# Substitutions in a minibinder against bacterial ribosomal protein bS20

The starting design is a helical minibinder of 93 residues that lays its third and fourth helices against a basic surface of bS20, a protein of the bacterial small ribosomal subunit. All structures and binding effects here are model predictions, and experiments might show otherwise.

Target sequence: MATHKSAEKRARQTIVRNQRNRQVMSTMKTAIRKLRDAIESKQLDKLDELFRETQSVIAVTRRKGVIHANNMARRISRLSAQVKKAKGVAK

Starting binder sequence: MLEELRELLEEIRDKIIKRIPDLSEEEKNELEDVAEDLAERYKNGESLDELADDLEDFMGQFFNRVGGGKYYKLSDELLNEFMDFVAEAQASQ

The two are predicted to dock like this:
């Protein structure tokens, strides 16, 4: 009997979480887009700050459970490589 | 490069279908649709970085819904293959 009531509560919580997850994902995508726009526009003096801000947004997204840790790691890795390439840093 | 991308996306689709029993027809169609959509977007000029982000989003949602996270290792394996393709394609420029 508590199980049925608990299932209804979980269903409502899932709906609210899915709406929040879409908002959190949108915020992360905007931050990533802003960094990529700066790379494409060669705003080199802003890249370090924007990269740190974007990493923070991605980390928040993962902490909220919207993306998995490996998803976060892959996104950060690709963005780091893009920033390094834009700055002309030789490996 | 378009043909290599199509082949990789089809391979990813086929591996998912092979490894996950009991996928519905709707779920299989979803995998077909994303493979076709990403290839068409590449053909129309979208960057591999943007496609990689969208594949990451799709796989996260799909594997959360299918199996409730049980298949995350498969998802990671396939995404890493796709990211290797992206890195190789961009390095050849």
């Amino acid at each position: 009997m508590a199980t049925h009531k608990s299932a209804e509560k979980r269903a409502r919580q899932t709906i609210v979480r899915n709406q929040r997850n879409r908002q959190v994902m949108s915020t992360m995508k905007t931050a990533i887009r802003k960094l990529r726009d700066a790379i494409e526009s060669k705003q080199l003096d802003k890249l370090d700050e924007l990269f740190r801000e974007t990493q923070s947004v991605i980390a928040v997204t993962r902490r909220k459970g919207v993306i998995h840790a490996n998803n976060m790691a892959r996104r950060i890795s690709r963005l780091s490589a893009q920033v390094k390439k834009a700055k002309g840093v030789a490996k | 490069m378009l043909e290599e991308l199509r082949e990789l996306l089809e391979e990813i689709r086929d591996k998912i279908i092979k490894r996950i029993p009991d996928l519905s027809e709707e779920e299989k169609n979803e995998l077909e649709d994303v493979a076709e959509d990403l290839a068409e977007r590449y053909k129309n000029g979208e960057s591999l970085d943007e496609l990689a982000d969208d594949l990451e989003d799709f796989m996260g949602q799909f594997f959360n819904r299918v199996g409730g996270g049980k298949y995350y290792k498969l998802s990671d394996e396939l995404l890493n293959e796709f990211m290797d393709f992206v890195a190789e394609a961009q390095a050849s420029q």

From helix 3, binder D49, E50, D53, E56 and D57 form salt bridges across target K29, R33, R36, R74, R75 and R78. From helix 4, binder Y72 rests against target H68, D76 engages target N70 and R74, and L79 and M83 lie along R74, with M83 also reaching R78. Every substitution below is made in the binder, on the running best, which is initially the starting design.

## 1. Mutant E56Y

Binder E56, in helix 3, forms a salt bridge with target R74 and lies against N71 and R75. The E56Y mutant's affinity probably sinks far below the running best. No reliable bound arrangement emerges, and the substitution is dropped. Tyrosine removes the negative charge and adds a bulky ring, either of which could be costly between arginines.

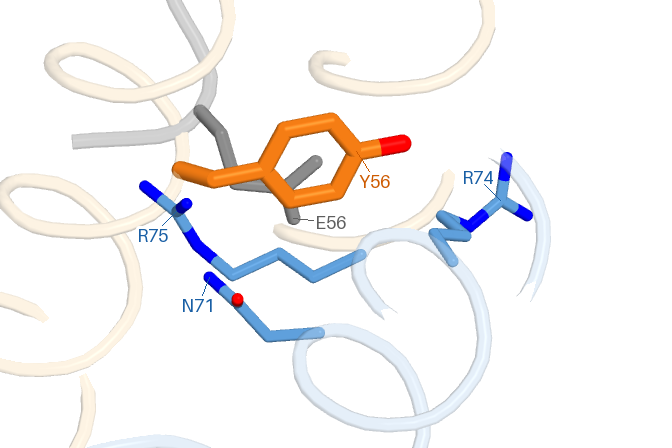
E56Y near target N71, R74 and R75, with the old side chain gray, the new one orange and target residues blue. The close-ups each come from a single predicted structure, whose polar contacts are dashed; the description keeps to bonds found in a majority of the models.

## 2. Mutant D76I

Binder D76, in helix 4, hydrogen-bonds to target N70 and pairs with R74. With D76I in place, predicted binding falls sharply. The binder cannot be placed with confidence, so D76 stays. An isoleucine side chain can form neither interaction, and probably leaves these polar target groups poorly satisfied.

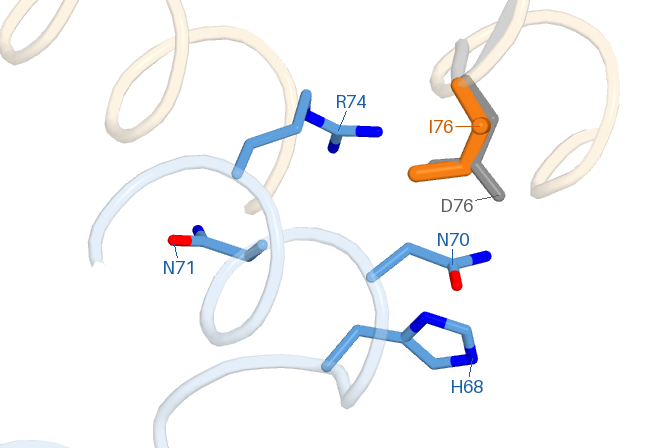
D76I, overlaid on the earlier complex, with target H68, N70, N71 and R74.

## 3. Mutant D49E

Binder D49, in helix 3, forms a salt bridge with target R78, and D49E lengthens it by one methylene. Predicted affinity is greatly diminished versus the running best. The modelled complex is uncertain, and aspartate is kept. Since the charge is unchanged, reach or flexibility may matter, but the contacts do not explain so large a loss.

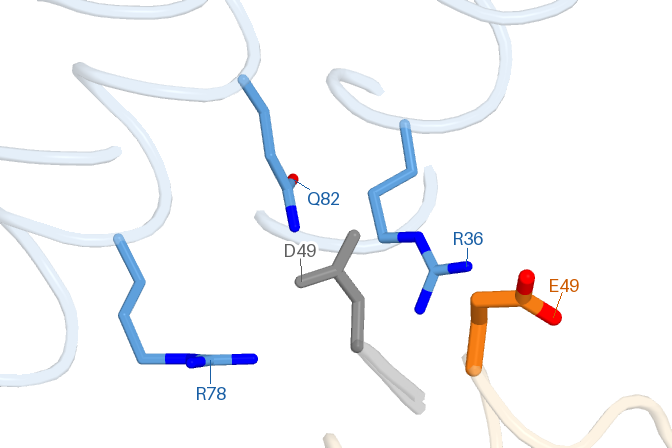
D49E with target R36, R78 and Q82.

## 4. Mutant E56D/N80E/Q90N

E56D shortens the binder acid that pairs with target R74. In helix 4, N80E replaces a residue that only grazes R74, and Q90N one with no persistent target contact. Relative to the running best, the combination makes the predicted interaction much weaker. It yields no dependable complex and is discarded. The loss cannot be assigned to any one substitution.

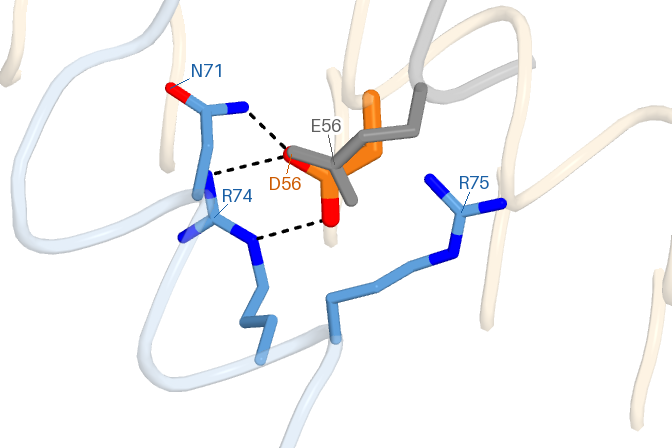
The E56D substitution with target N71, R74 and R75.

## 5. Mutant A39V/S75M/M83N

Binder A39, in helix 2, and S75, in helix 4, make no lasting contact with the target, while M83 lies against target R74 and R78. With all three substituted, predicted binding moves upward, and this mutant becomes the running best.

Binder N83 stays against both arginines and adds a hydrogen bond to R78, although D49 loses its salt bridge to that residue. V39 and M75 remain out of contact. A small amide may suit these arginines better than methionine does, but the gain belongs to the set, since the other substitutions could act through the binder's fold.

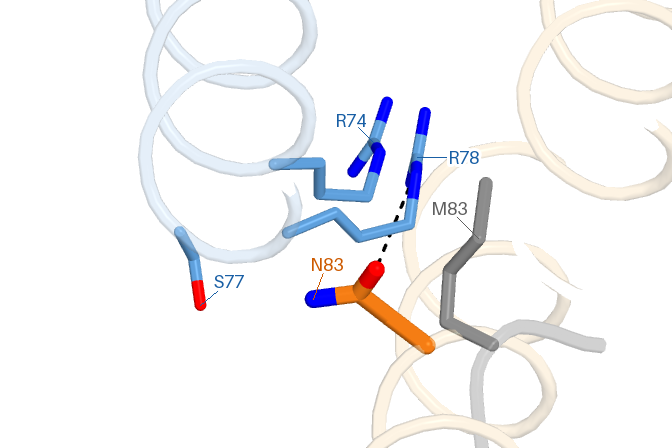
The M83N substitution with target R74, S77 and R78.

## 6. Mutant A87F

Binder A87 lies further along helix 4 and has no consistent target contact. By the prediction, A87F is a large loss for binding. No trustworthy placement is found, and alanine is retained. The contacts offer no explanation, though a phenyl ring might crowd the nearby target surface or disturb the binder's own packing.

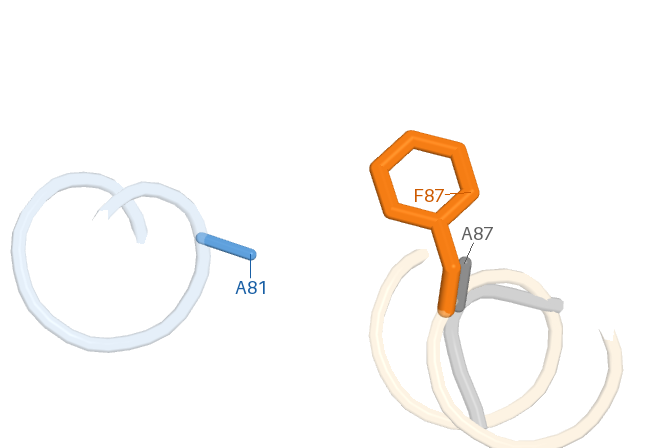
A87F, overlaid on the earlier complex, with target A81.

## 7. Mutant E56A/D57N/N64E

In the running best, binder E56 hydrogen-bonds to target N71 and pairs with R74, while D57 bridges to K29 and R75. N64, also in helix 3, has no regular partner on the target. The triple mutant's affinity probably drops far below the running best. Its binding mode is unresolved, and it is set aside. Neutralizing neighboring acids that face basic residues is a plausible cause, although the individual effects are not separated.

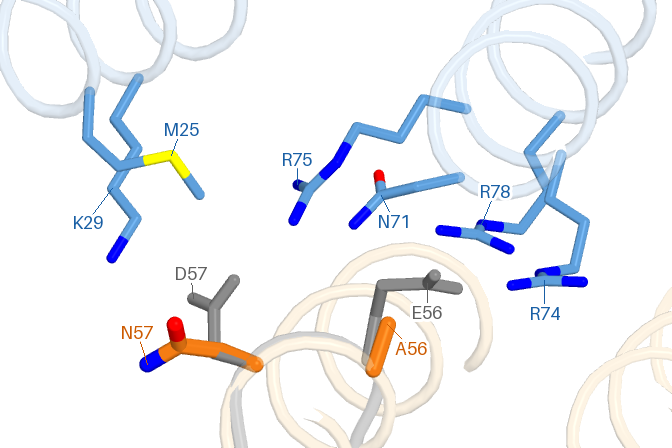
E56A and D57N, overlaid on the earlier complex, with target residues including K29, N71, R74 and R75.

## 8. Mutant E56H

This substitution puts an imidazole in place of the binder carboxylate that engages target N71 and R74. With E56H in place, modelled binding falls steeply. There is no credible complex to inspect, and the running best stands. Histidine can hydrogen-bond but is neutral or positive, so it probably cannot replace an acid beside arginine.

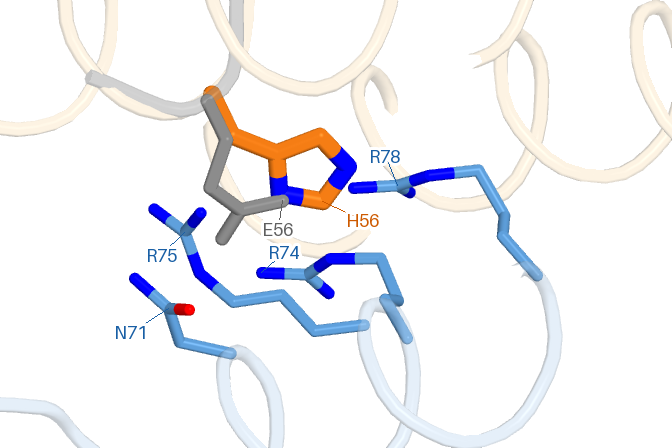
E56H, overlaid on the earlier complex, with target N71, R74, R75 and R78.

## 9. Mutant E56Q/L79R/Q90M

E56Q turns the binder's acidic partner of target R74 into an amide, and L79R replaces a leucine resting against the same arginine. Q90M alters a residue that now makes a backbone hydrogen bond with target K85. Expected affinity is severely diminished versus the running best. The docking is uncertain, and none of the three is kept. Removing a negative charge and adding a positive one beside R74 could be unfavorable, but no substitution is isolated here.

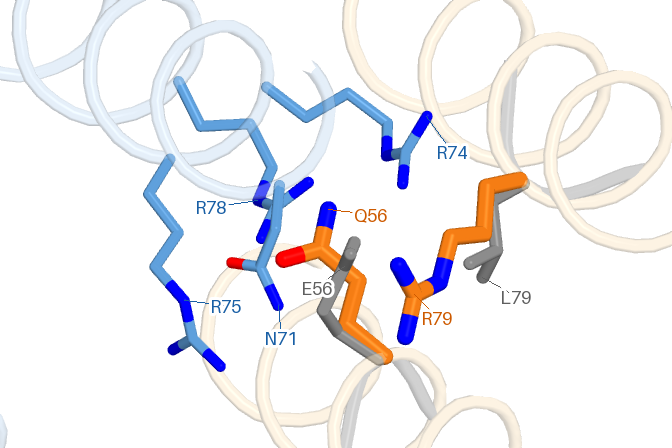
E56Q and L79R, overlaid on the earlier complex, with target N71, R74, R75 and R78.

## 10. Mutant E56N

Binder E56, still paired with target R74 and hydrogen-bonded to N71, is replaced by a shorter, neutral amide. Relative to the running best, E56N makes the computed interaction far weaker. The binder finds no well-defined position, and the substitution is rejected. Hydrogen-bonding capacity alone appears insufficient here, although both charge and length have changed.

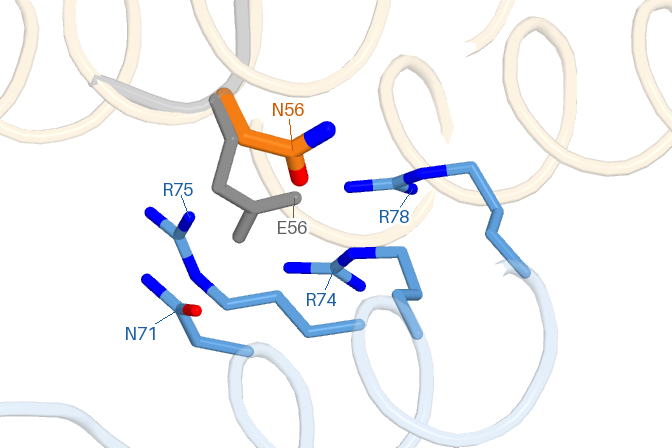
E56N, overlaid on the earlier complex, with target N71, R74, R75 and R78.

## 11. Mutant E56D

Here the binder's glutamate facing target N71 and R74 is shortened to aspartate, with no accompanying substitution. The predicted direction for binding is upward, and E56D joins the running best.

D56 gives up the hydrogen bond to N71 but still touches it, and now forms salt bridges with both R74 and R78. The contrast with the similarly sized asparagine suggests that charge is essential, while the shorter acid may fit better between the arginines. The loss in mutant 4 therefore probably reflects the accompanying substitutions or the different background.

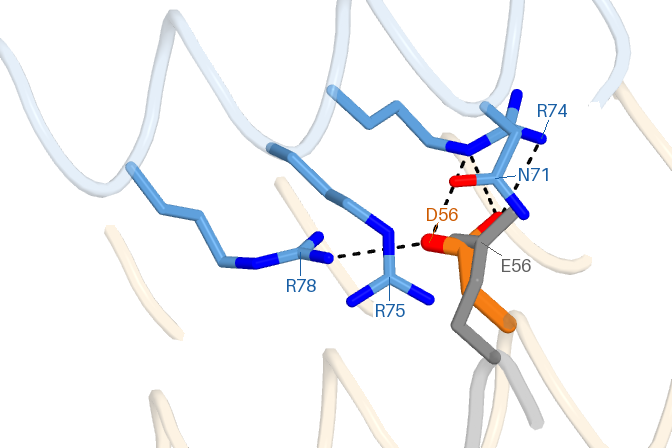
E56D with target N71, R74, R75 and R78.

## 12. Mutant N83Q

Binder N83 lies against target R74 and hydrogen-bonds to R78, and N83Q extends its amide by one methylene. In the model, this is a major loss for binding, so N83 stays.

Q83 keeps those contacts and adds a hydrogen bond to target S77. Binder D53 also gains contact with R75, and D56 a backbone hydrogen bond with N71. These additions do not account for the result, and they show that a richer set of contacts need not mean tighter predicted binding.

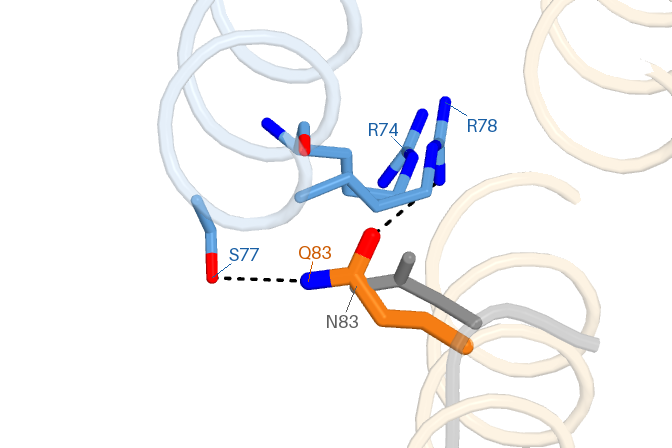
N83Q with target R74, S77 and R78.

## 13. Mutant Q93S

Binder Q93, in the C-terminal loop, only brushes target K85. The Q93S mutant's affinity probably stays level with the running best, and the substitution is not carried forward. Serine forms a hydrogen bond to K85, but such a bond at an exposed, probably mobile chain end may be worth little.

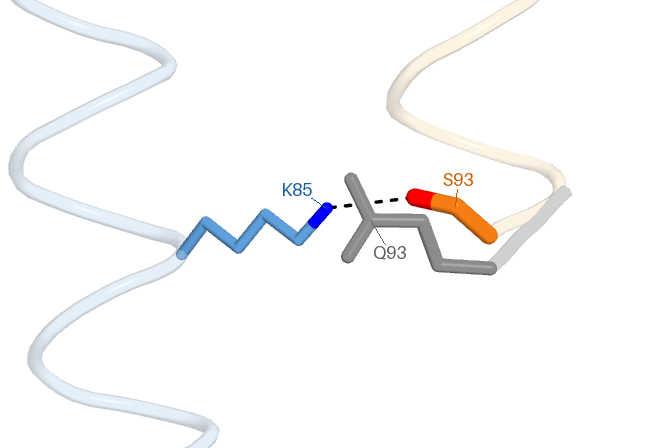
Q93S with target K85.

## 14. Mutant N80F

Binder N80, in helix 4, now hydrogen-bonds to target R74. With N80F in place, predicted binding falls substantially, and asparagine is retained.

The binder adopts a different orientation, with F80 against target I32, R75 and L79. The ring cannot replace the hydrogen bond, and its new, partly hydrophobic contacts apparently fail to compensate for disrupting the original arrangement.

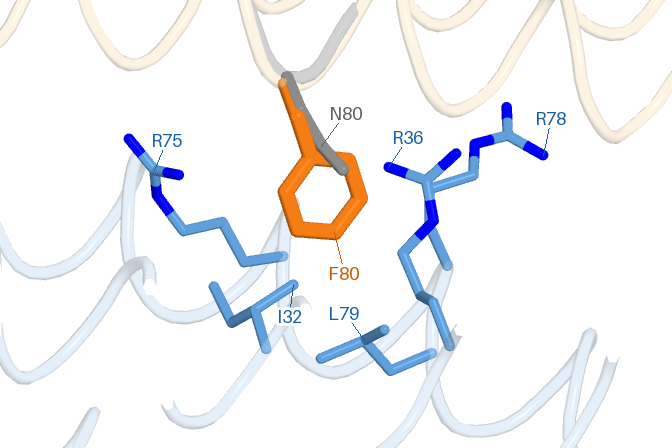
N80F, with the earlier binder overlaid on the mutant's pose, beside target I32, R36, R75, R78 and L79.

## 15. Mutant G60L

Binder G60, in helix 3, has no side chain and no sustained target contact. With G60L, predicted affinity is improved over the running best, and the substitution is adopted.

L60 nestles against I67 and H68 in a target loop. Binder D53 gains contact with R75, while D56 loses its contact with N71. Leucine probably buries nonpolar surface that glycine leaves uncovered, and it may also stabilize the helix.

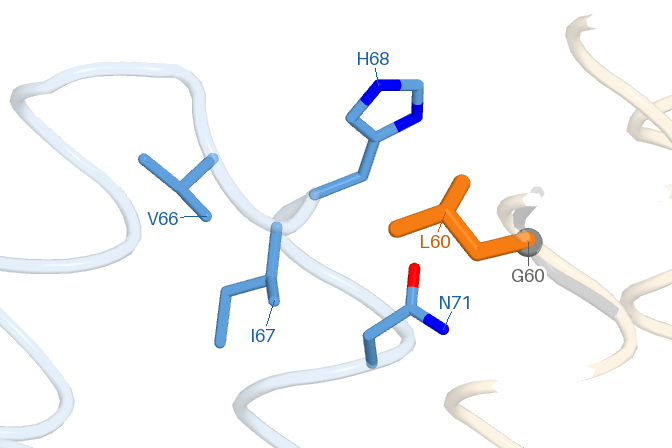
G60L with target V66, I67, H68 and N71.

## 16. Mutant E50L

Binder E50, in helix 3, forms a salt bridge with target R33 but also sits near the like-charged E40. Relative to the running best, E50L makes the predicted interaction neither stronger nor weaker, and it is not kept.

L50 makes only glancing contact with target R36. Binder D76 gains a hydrogen bond to H68, while D53 loses its interactions with R75. Relief of the repulsion from E40 may offset the lost attraction to R33, though the other shifts complicate that reading.

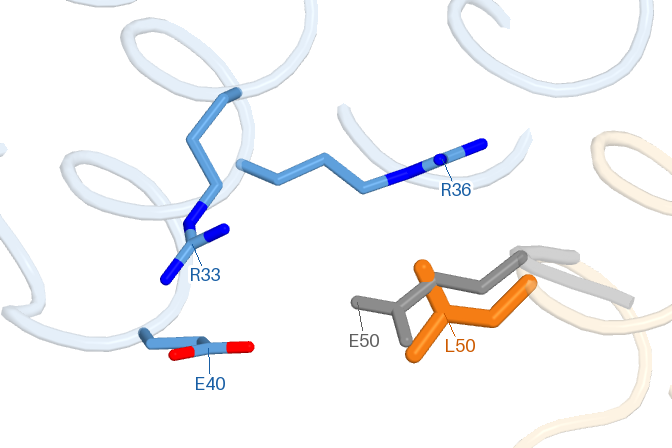
E50L with target R33, R36 and E40.

## What the predictions favor against bS20

The overall best is mutant 15, carrying A39V/E56D/G60L/S75M/M83N. It is predicted to bind far better than the starting design, with a confidently modelled interface.

Final binder sequence: MLEELRELLEEIRDKIIKRIPDLSEEEKNELEDVAEDLVERYKNGESLDELADDLDDFMLQFFNRVGGGKYYKLMDELLNEFNDFVAEAQASQ

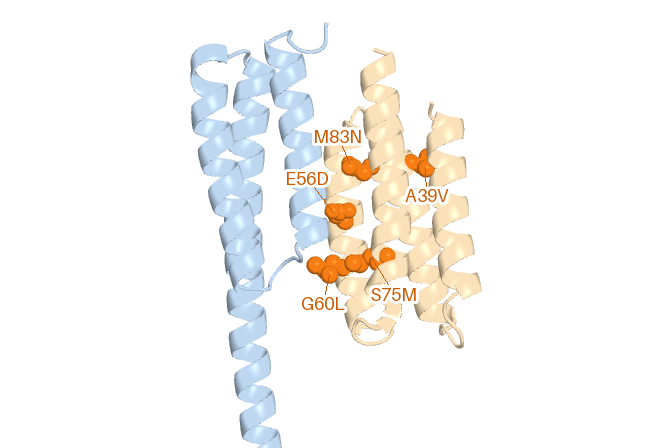
The final complex, with the target pale blue, the binder pale orange and side chains that differ from the start as orange spheres.

The predictions favor acids facing the target's basic helices. Binder D53 meets target R36, R75 and R78, D57 meets K29 and R75, and D76 meets N70 and R74. Position 56 has the clearest requirement: a carboxylate, preferably aspartate in the later background, where it pairs with R74 and R78. Aspartate is also preferred to glutamate at binder position 49, which finally hydrogen-bonds to target Q82.

Short amides suit binder positions 80 and 83, where they hydrogen-bond to target R74 and R78, respectively. Hydrophobic bulk is favored at position 60, against target I67 and H68, alongside the existing contacts of binder Y72 with H68 and binder L79 with R74. Positions 50 and 93 tolerate the substitutions tried.

The predictions disfavor removing the charge at binder positions 56 or 76, placing phenylalanine at 80 or 87, and lengthening D49 or N83 by even one methylene.